# Reading a nanobody interface with thiosulfate dehydrogenase, mutation by mutation

The target is the large subunit of a bacterial thiosulfate dehydrogenase [quinone], or possibly one domain of it. Its binding site is mostly helical, with some loops, and mixes hydrophobic and charged side chains.

Target sequence: MKFLAPYEGTIFGVMRILIGLLFMQHGLQKVFGLFGGMPPEAPIFVKWVAGLIELVGGAMVAAGFMTRIAAFLCSGLMAAAYFMAHFGEGFFPIENGGELSILYCWIFLLIAAHGAGKFSVDGDGA

Starting nanobody: QVQLVETGGGLVQAGGSLRLSCAASGNLFHILRMGWYRQAPGKQRELVAAIKIGDILIYADSVQGRFTISRDNAKNAVYLQMNSLTPEDTAVYFCNAAQVFDPDSPYRYDYWGQGTQVTVSS

This is the structural model for those sequences.
């Protein structure tokens, strides 16, 4: 199935934009209270550390601006989310609800290793 | 805020049965686990039974085959059917729930009910 191979660069660029925007939604929710906001008992570091990384890091990844650094921080946040919130609920991710944090973690790590790609402020090849 | 409300405790003779209910209310997001712990006088709190994400059931060895945990997703409720009760099952039974705000939050919330007394007389 090689008919997609010429489009790999375009697919990567579109994926990076969409992944960044998806992540940014969670930052908007935590920082600005959109989409129902956060429960009032949430620790302040969740709002300001996690929320700002999601909001600003997500927006930066989507725009392809300082992409590698932003993606690396977003990846680190997802690793933290997995081990702090999910791993204690069971070893296997199907049991602990952490599959999405694992997927985000590795997708952002791939973006950090690959670079911004197409449709980015950094430029393809950065 | 999340509140867990337990019902169904009481006094029962050995060999009898009780059914505990626990309903969760309030700001419910992504529930990872709901279940029951118990604490007998002079003992540490121990897990009795839990339902985890994916409908994975966990039972303590001491209650396996006698207790059945089940849930009603529409009511965010969990039930513990306790059969063949013995005086060793006498304890305060606590409902417990764990949830996350979303999968990308590095914080898990743990909630506990007020507890309900189960007393098994010989």
């Amino acid at each position: 199935m090689k008919f997609l191979a010429p489009y790999e660069g375009t697919i990567f660029g579109v994926m990076r934009i969409l992944i960044g925007l998806l992540f940014m939604q969670h930052g908007l929710q935590k920082v600005f209270g959109l989409f129902g906001g956060m429960p009032p008992e949430a620790p302040i570091f969740v709002k300001w550390v996690a929320g700002l990384i999601e909001l600003v890091g997500g927006a930066m990844v989507a725009a392809g601006f300082m992409t590698r650094i932003a993606a690396f921080l977003c990846s680190g946040l997802m690793a933290a989310a997995y081990f702090m919130a999910h791993f204690g609920e069971g070893f296997f991710p199907i049991e602990n609800g952490g599959e999405l944090s694992i997927l985000y973690c590795w997708i952002f790590l791939l973006i950090a290793a690959h670079g911004a790609g197409k449709f980015s402020v950094d430029g393809d090849g950065a | 805020q999340v509140q867990l409300v337990e019902t169904g405790g009481g006094l029962v003779q050995a060999g009898g049965s009780l059914r505990l209910s626990c309903a969760a209310s309030g700001n419910l997001f992504h529930i990872l686990r709901m279940g029951w712990y118990r604490q007998a006088p002079g003992k540490q709190r121990e897990l009795v039974a839990a339902i985890k994400i994916g409908d994975i059931l966990i039972y303590a060895d001491s209650v396996q085959g006698r207790f059945t945990i089940s849930r009603d997703n529409a009511k965010n409720a969990v039930y513990l059917q306790m059969n063949s009760l013995t005086p060793e099952d006498t304890a305060v039974y606590f409902c417990n729930a764990a949830q996350v705000f979303d999968p990308d939050s590095p914080y898990r919330y743990d909630y506990w009910g007020q507890g309900t007394q189960v007393t098994v007389s010989s």

Nothing here has been made or assayed: every structure and binding effect is a prediction. Positions are numbered sequentially along each chain, without an antibody numbering scheme. Mutations are always in the binder, and each design is compared with the parent sequence, the best one so far.

## 1. What does R to Y at position 33 do?

Predicted affinity falls sharply. Binder R33, in CDR1, forms a salt bridge with target E89, while the tyrosine design has no reliable pose. The lost charge pair is a plausible cause, and the parent keeps arginine.

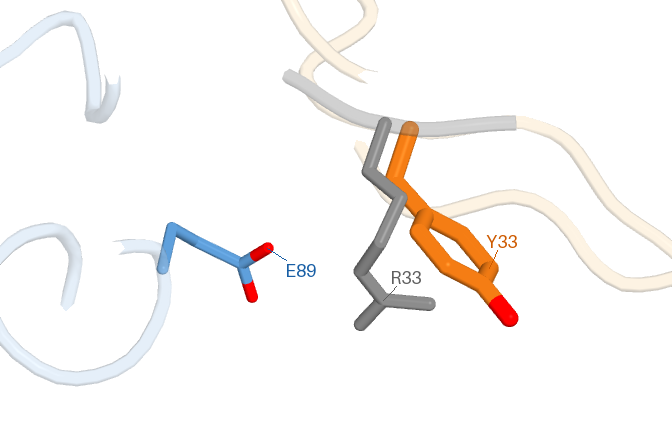
R to Y at position 33 near target E89, with the old side chain gray, the new one orange and target residues blue. Dashes in these pictures mark polar contacts in a single prediction; only those that persist from model to model count as bonds in the text.

## 2. How does R to F at position 108 fare?

It is predicted to impair binding. In CDR3, the arginine lies against target A85 and E89, hydrogen bonding to the backbone of the first and forming a salt bridge with the second. Phenylalanine retains only the A85 packing, which apparently cannot replace those polar links. Arginine stays.

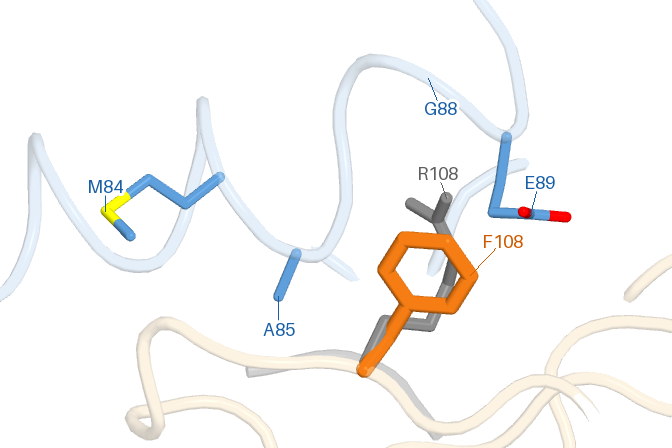
R to F at position 108, with target M84, A85, G88 and E89.

## 3. What comes of K to N at position 52 with P to F at position 106?

The pair is computed to be unfavorable and is dropped. In CDR2, asparagine preserves lysine's hydrogen bond to the target E89 backbone. In CDR3, phenylalanine covers proline's hydrophobic patch (target F45, A50, A80, A81 and M84) and also reaches L77, but binder S105 loses its hydrogen bond to target K30. Removing proline may reshape the loop, though either mutation could be responsible.

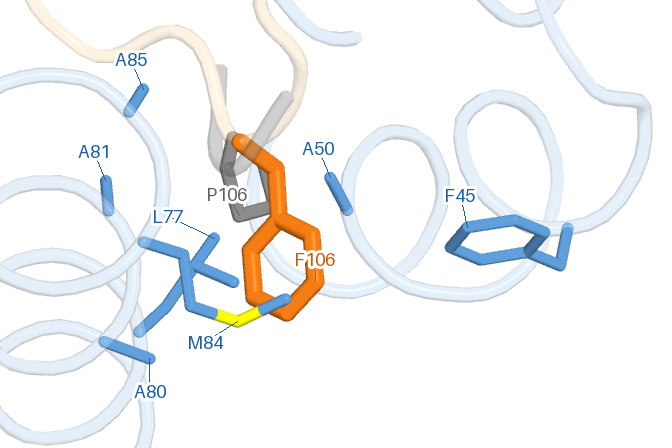
P to F at position 106, with target F45, A50, L77, A80, A81 and M84.

## 4. What about Y to F at position 109 with Y to R at position 111?

The modelled interface deteriorates, so the parent is unchanged. Both positions are in CDR3. Phenylalanine keeps the packing against target E41 and A42 and adds P39, while arginine turns a glancing contact with E41 into a salt bridge. However, binder R108 loses its hydrogen bond to the target A85 backbone, which may offset the gains.

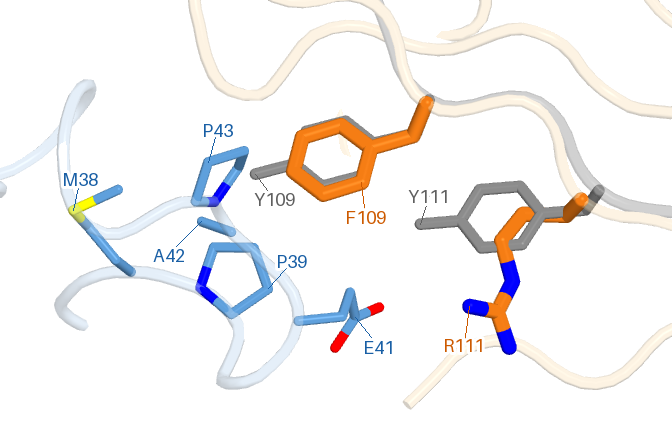
Y to F at position 109 and Y to R at position 111, with target P39, E41 and A42.

## 5. How does Y to F at position 109 do alone?

This mutation is predicted to be helpful and enters the parent sequence. Either ring rests on target E41 and A42, so the contacts do not explain the gain. The result points to the arginine at 111 as the liability in design 4, despite its salt bridge.

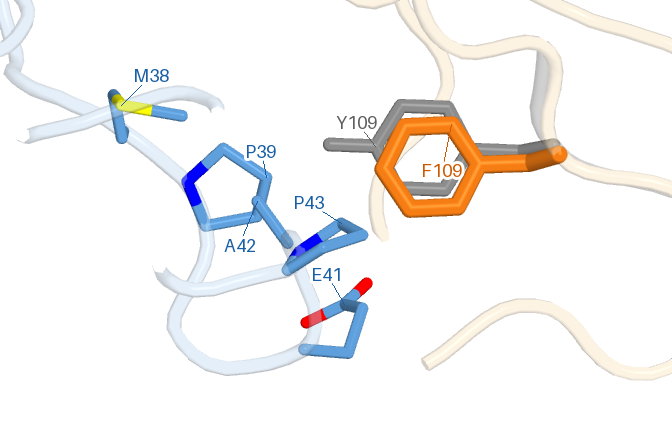
Y to F at position 109, with target P39, E41, A42 and P43.

## 6. What follows from D to I at position 104?

Predicted affinity rises, and isoleucine is carried forward. The CDR3 aspartate touches target H26 and M78 but sits near the like charge of E54. Isoleucine removes that repulsion, keeps the packing and extends it to target F23, L100 and Y104. A branched hydrocarbon probably suits this largely hydrophobic pocket better than a carboxylate, which is costly to bury.

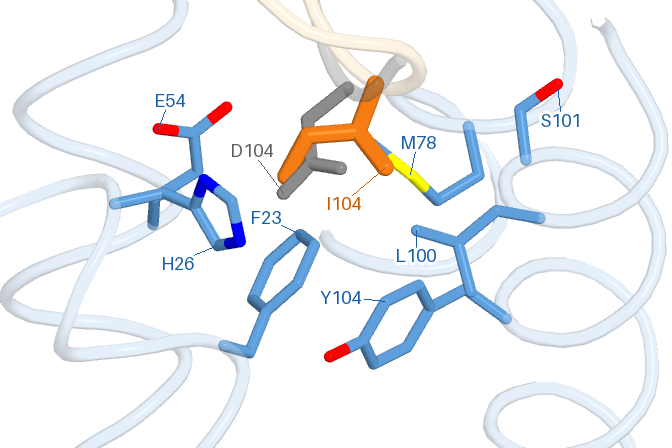
D to I at position 104, with target F23, H26, E54, M78, L100 and Y104.

## 7. What is the effect of S to T at position 105 with F to Y at position 109?

Together they are predicted to improve binding, and both join the parent sequence. Threonine, in CDR3, retains serine's hydrogen bond to target K30 and, with its extra methyl group, also packs against that lysine. The restored tyrosine contacts target A42 but no longer E41. This design alone cannot divide the credit.

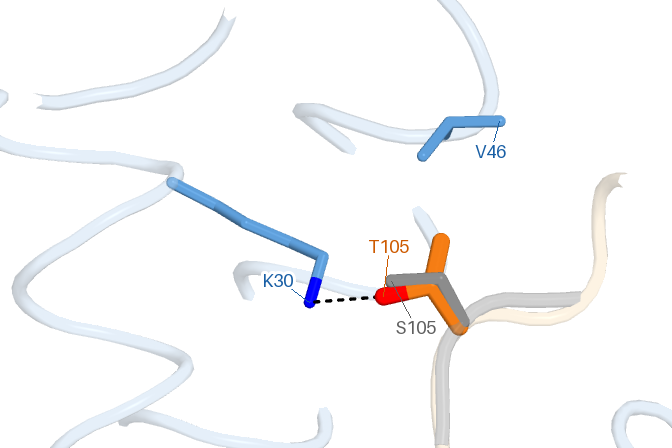
S to T at position 105, with target K30 and V46.

## 8. Does L to I at position 28 matter?

It is predicted to be harmless, with no clear gain, so leucine remains. Neither side chain at this CDR1 position makes lasting contact with the target, which may be why the exchange goes unnoticed.

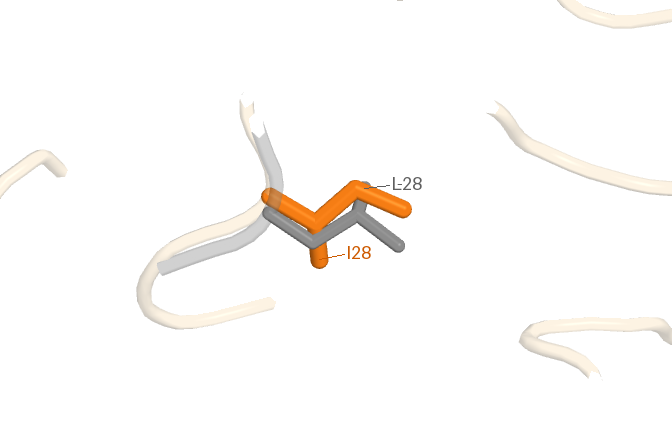
L to I at position 28, with no target residue close enough to draw.

## 9. What happens with F to Y at position 29?

Predicted affinity stays about level. Both aromatic rings at this CDR1 position lie against target P39, and the added hydroxyl seems to contribute little. The parent keeps phenylalanine.

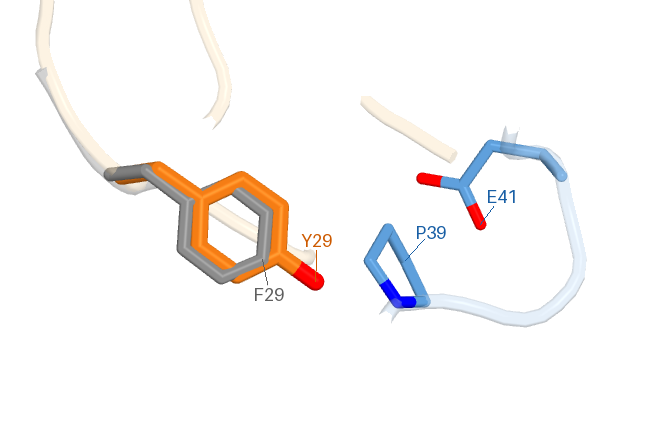
F to Y at position 29, with target P39 and E41.

## 10. And F to Y at position 29 with K to N at position 52?

The combination is predicted to be harmful and is set aside. Tyrosine still meets target P39. In the current parent, binder K52 both hydrogen bonds to the target E89 backbone and forms a salt bridge with E95, whereas the shorter, neutral asparagine only grazes them. Since the tyrosine is neutral alone, losing lysine is the likely cause.

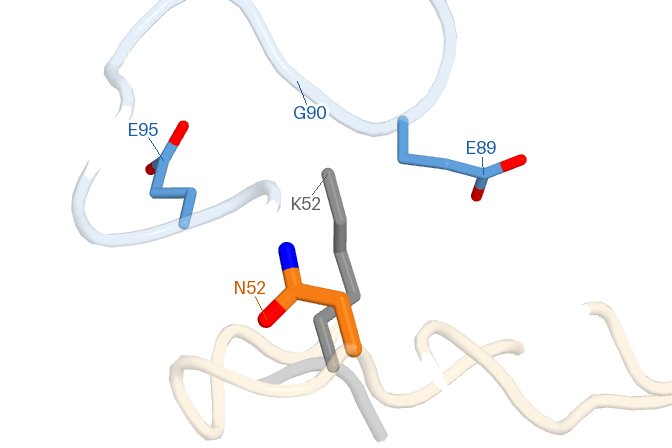
K to N at position 52, with target E89, G90 and E95.

## 11. Where does V to N at position 100 lead?

The modelled interface deteriorates, and valine is retained. This CDR3 residue packs against target H86. Asparagine hydrogen bonds to the histidine instead, and binder L32 loses its own contact with it. Nonpolar packing around that ring appears to be worth more than the new bond.

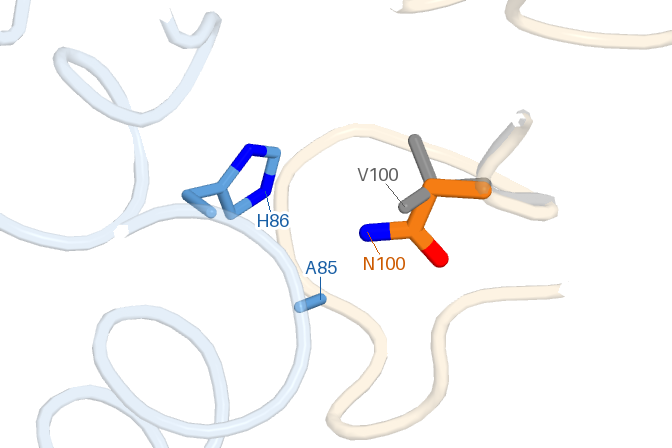
V to N at position 100, with target A85 and H86.

## 12. How does Y to V at position 111 turn out?

It is computed to be unfavorable, so tyrosine stays. The tyrosine only brushes target E41, and valine has no persistent target contact. So small a difference hardly explains the result; the ring may support the binder's own loop, which would also fit design 4.

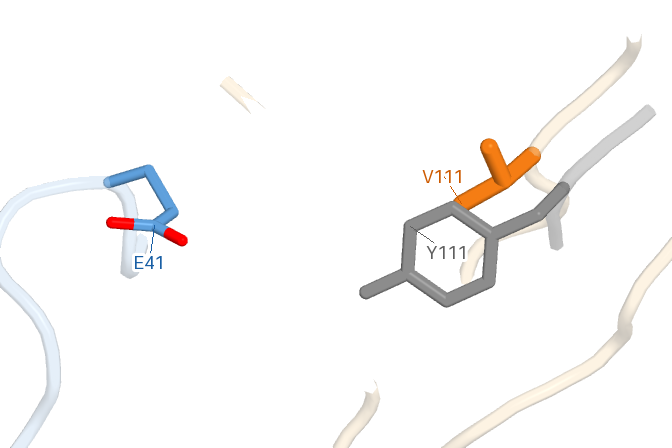
Y to V at position 111, with target E41.

## 13. What does I to T at position 104 bring?

Predicted affinity falls, and the parent keeps isoleucine. Threonine still touches target M78, L100 and Y104 but loses F23 and H26. It is branched like isoleucine, yet smaller and polar, so it probably fills the hydrophobic pocket less well.

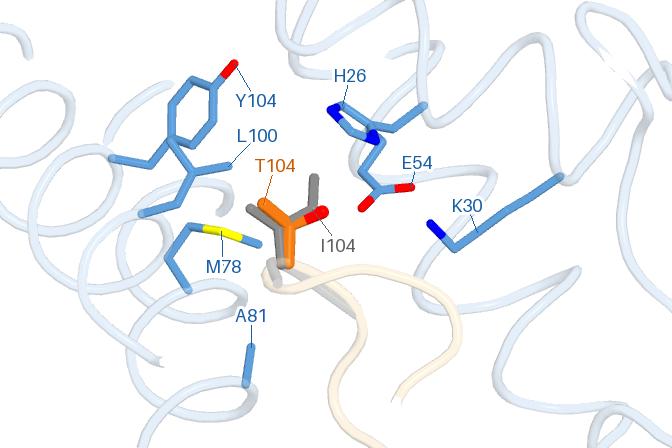
I to T at position 104, with target H26, M78, L100 and Y104.

## 14. What results from V to R at position 100?

This mutation is predicted to impair binding severely and is discarded. Arginine keeps the packing on target H86 and adds a hydrogen bond to the G97 backbone. Yet binder L32 again loses H86, and binder Q1 loses its backbone hydrogen bond to target E41. As with asparagine, a polar replacement seems to disturb its neighbors.

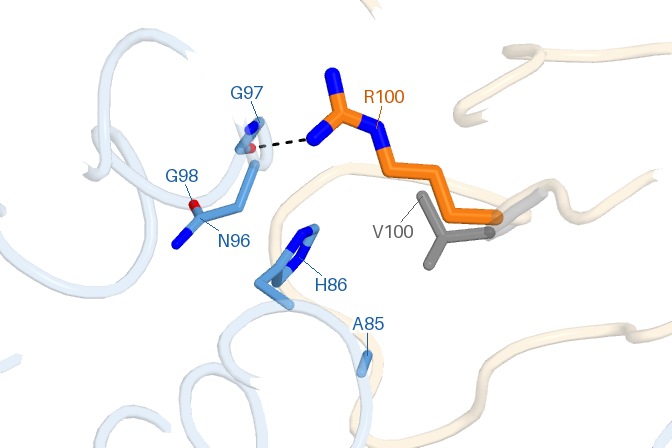
V to R at position 100, with target H86, N96 and G97.

## 15. What is the outcome of L to V at position 32?

Predicted affinity falls steeply, so leucine stays. In CDR1, it spans target H86 and E89, while the shorter valine reaches only E89. The salt bridge from binder K52 to target E95 also disappears. Leucine's length may help seat both CDR1 and CDR2.

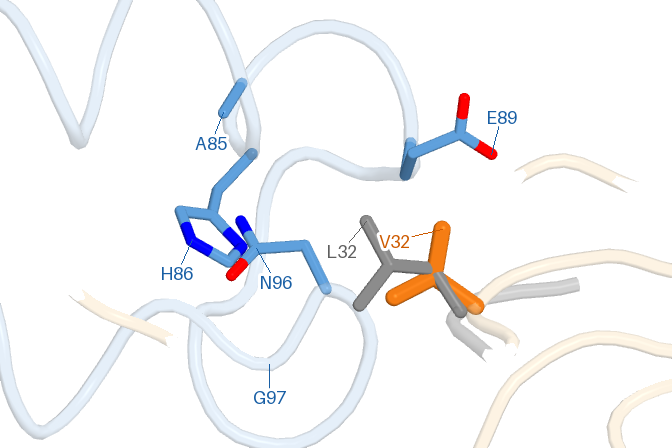
L to V at position 32, with target H86, E89 and N96.

## 16. What does T to S at position 105 show?

The reversal is predicted to be harmful, and threonine remains. Serine keeps the hydrogen bond to target K30 but gives up the packing against it. This isolates one mutation from design 7 and suggests that threonine's methyl group contributes to that gain.

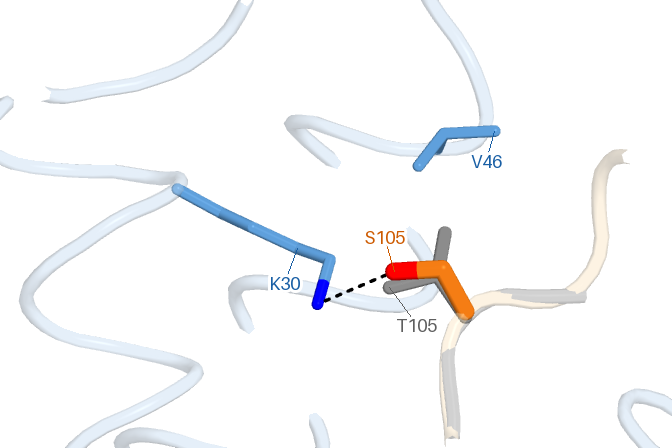
T to S at position 105, with target K30 and V46.

## 17. How do L to I at position 28 and K to N at position 52 combine?

They are computed to be unfavorable and are not kept. Position 28 still has no stable target contact. Asparagine holds the hydrogen bond to the target E89 backbone but loses the E95 salt bridge, and binder F29 leaves target P39. New packing by binder I53 on target E95 and N96 apparently does not compensate. With the mutation at 28 neutral alone, the missing lysine is again the likely cause.

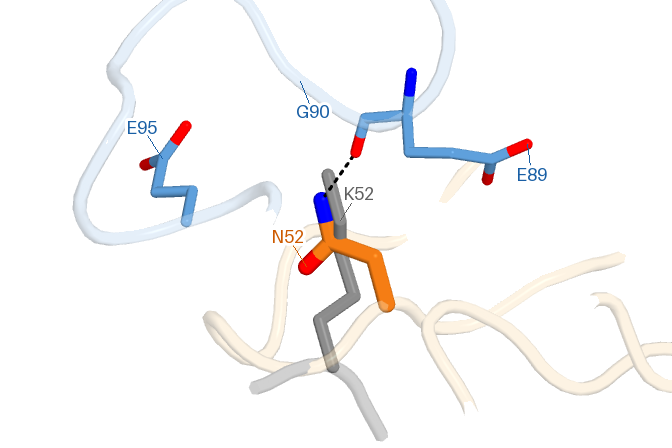
K to N at position 52, with target E89, G90 and E95.

## 18. What happens with A to N at position 98 and D to E at position 102?

The modelled interface deteriorates greatly, leaving no trustworthy pose, and the parent stands. Both residues are in CDR3: alanine just skims target E89, while aspartate hydrogen bonds to target H26 and forms a salt bridge with K30. Either larger side chain might crowd the site, but their effects cannot be separated.

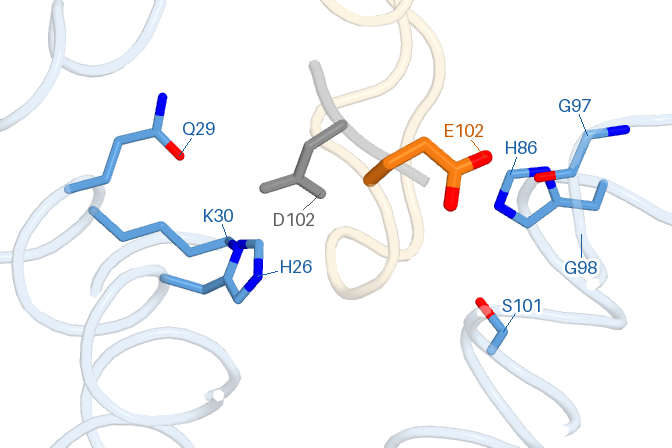
D to E at position 102, with target H26, Q29, K30 and H86.

## What does this target want from a binder?

The best sequence is design 7, which differs from the start by D to I at position 104 and S to T at position 105. It is predicted to bind far better than the starting nanobody, with a confidently modelled interface.

Final nanobody: QVQLVETGGGLVQAGGSLRLSCAASGNLFHILRMGWYRQAPGKQRELVAAIKIGDILIYADSVQGRFTISRDNAKNAVYLQMNSLTPEDTAVYFCNAAQVFDPITPYRYDYWGQGTQVTVSS

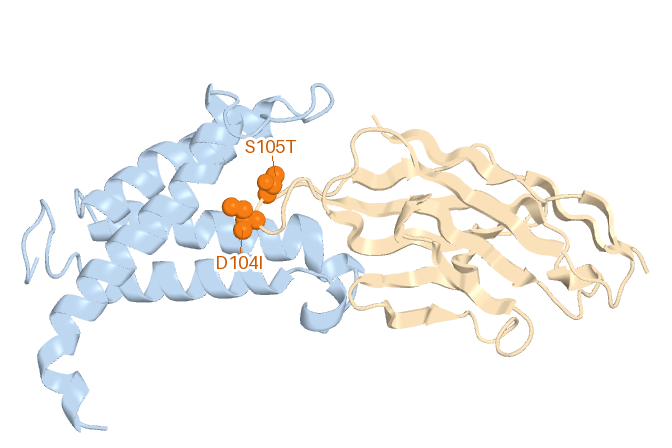
The final complex, with the target pale blue, the binder pale orange and side chains that differ from the start as orange spheres.

The predictions favor a CDR3 with a hydrophobic side chain such as isoleucine at 104, in the pocket around target F23, M78 and L100, and threonine at 105 against target K30. Binder F101, D102, P103, P106 and Y107 supply much of the surrounding interface, though none is varied alone.

They also favor positive charges facing the target's acidic residues: binder R33 and R108 at E89, and K52 at E95. Target H86 appears best served by nonpolar leucine at 32 and valine at 100. Tyrosine is preferred at 111, while positions 28 and 29 tolerate the conservative exchanges tried.

The changes to avoid, on these predictions, are removing those positive charges, shortening residue 32, placing polar side chains at 100 or 104, and enlarging 98 and 102 together. A new hydrogen bond or salt bridge is no guarantee of a predicted gain when neighboring contacts are lost.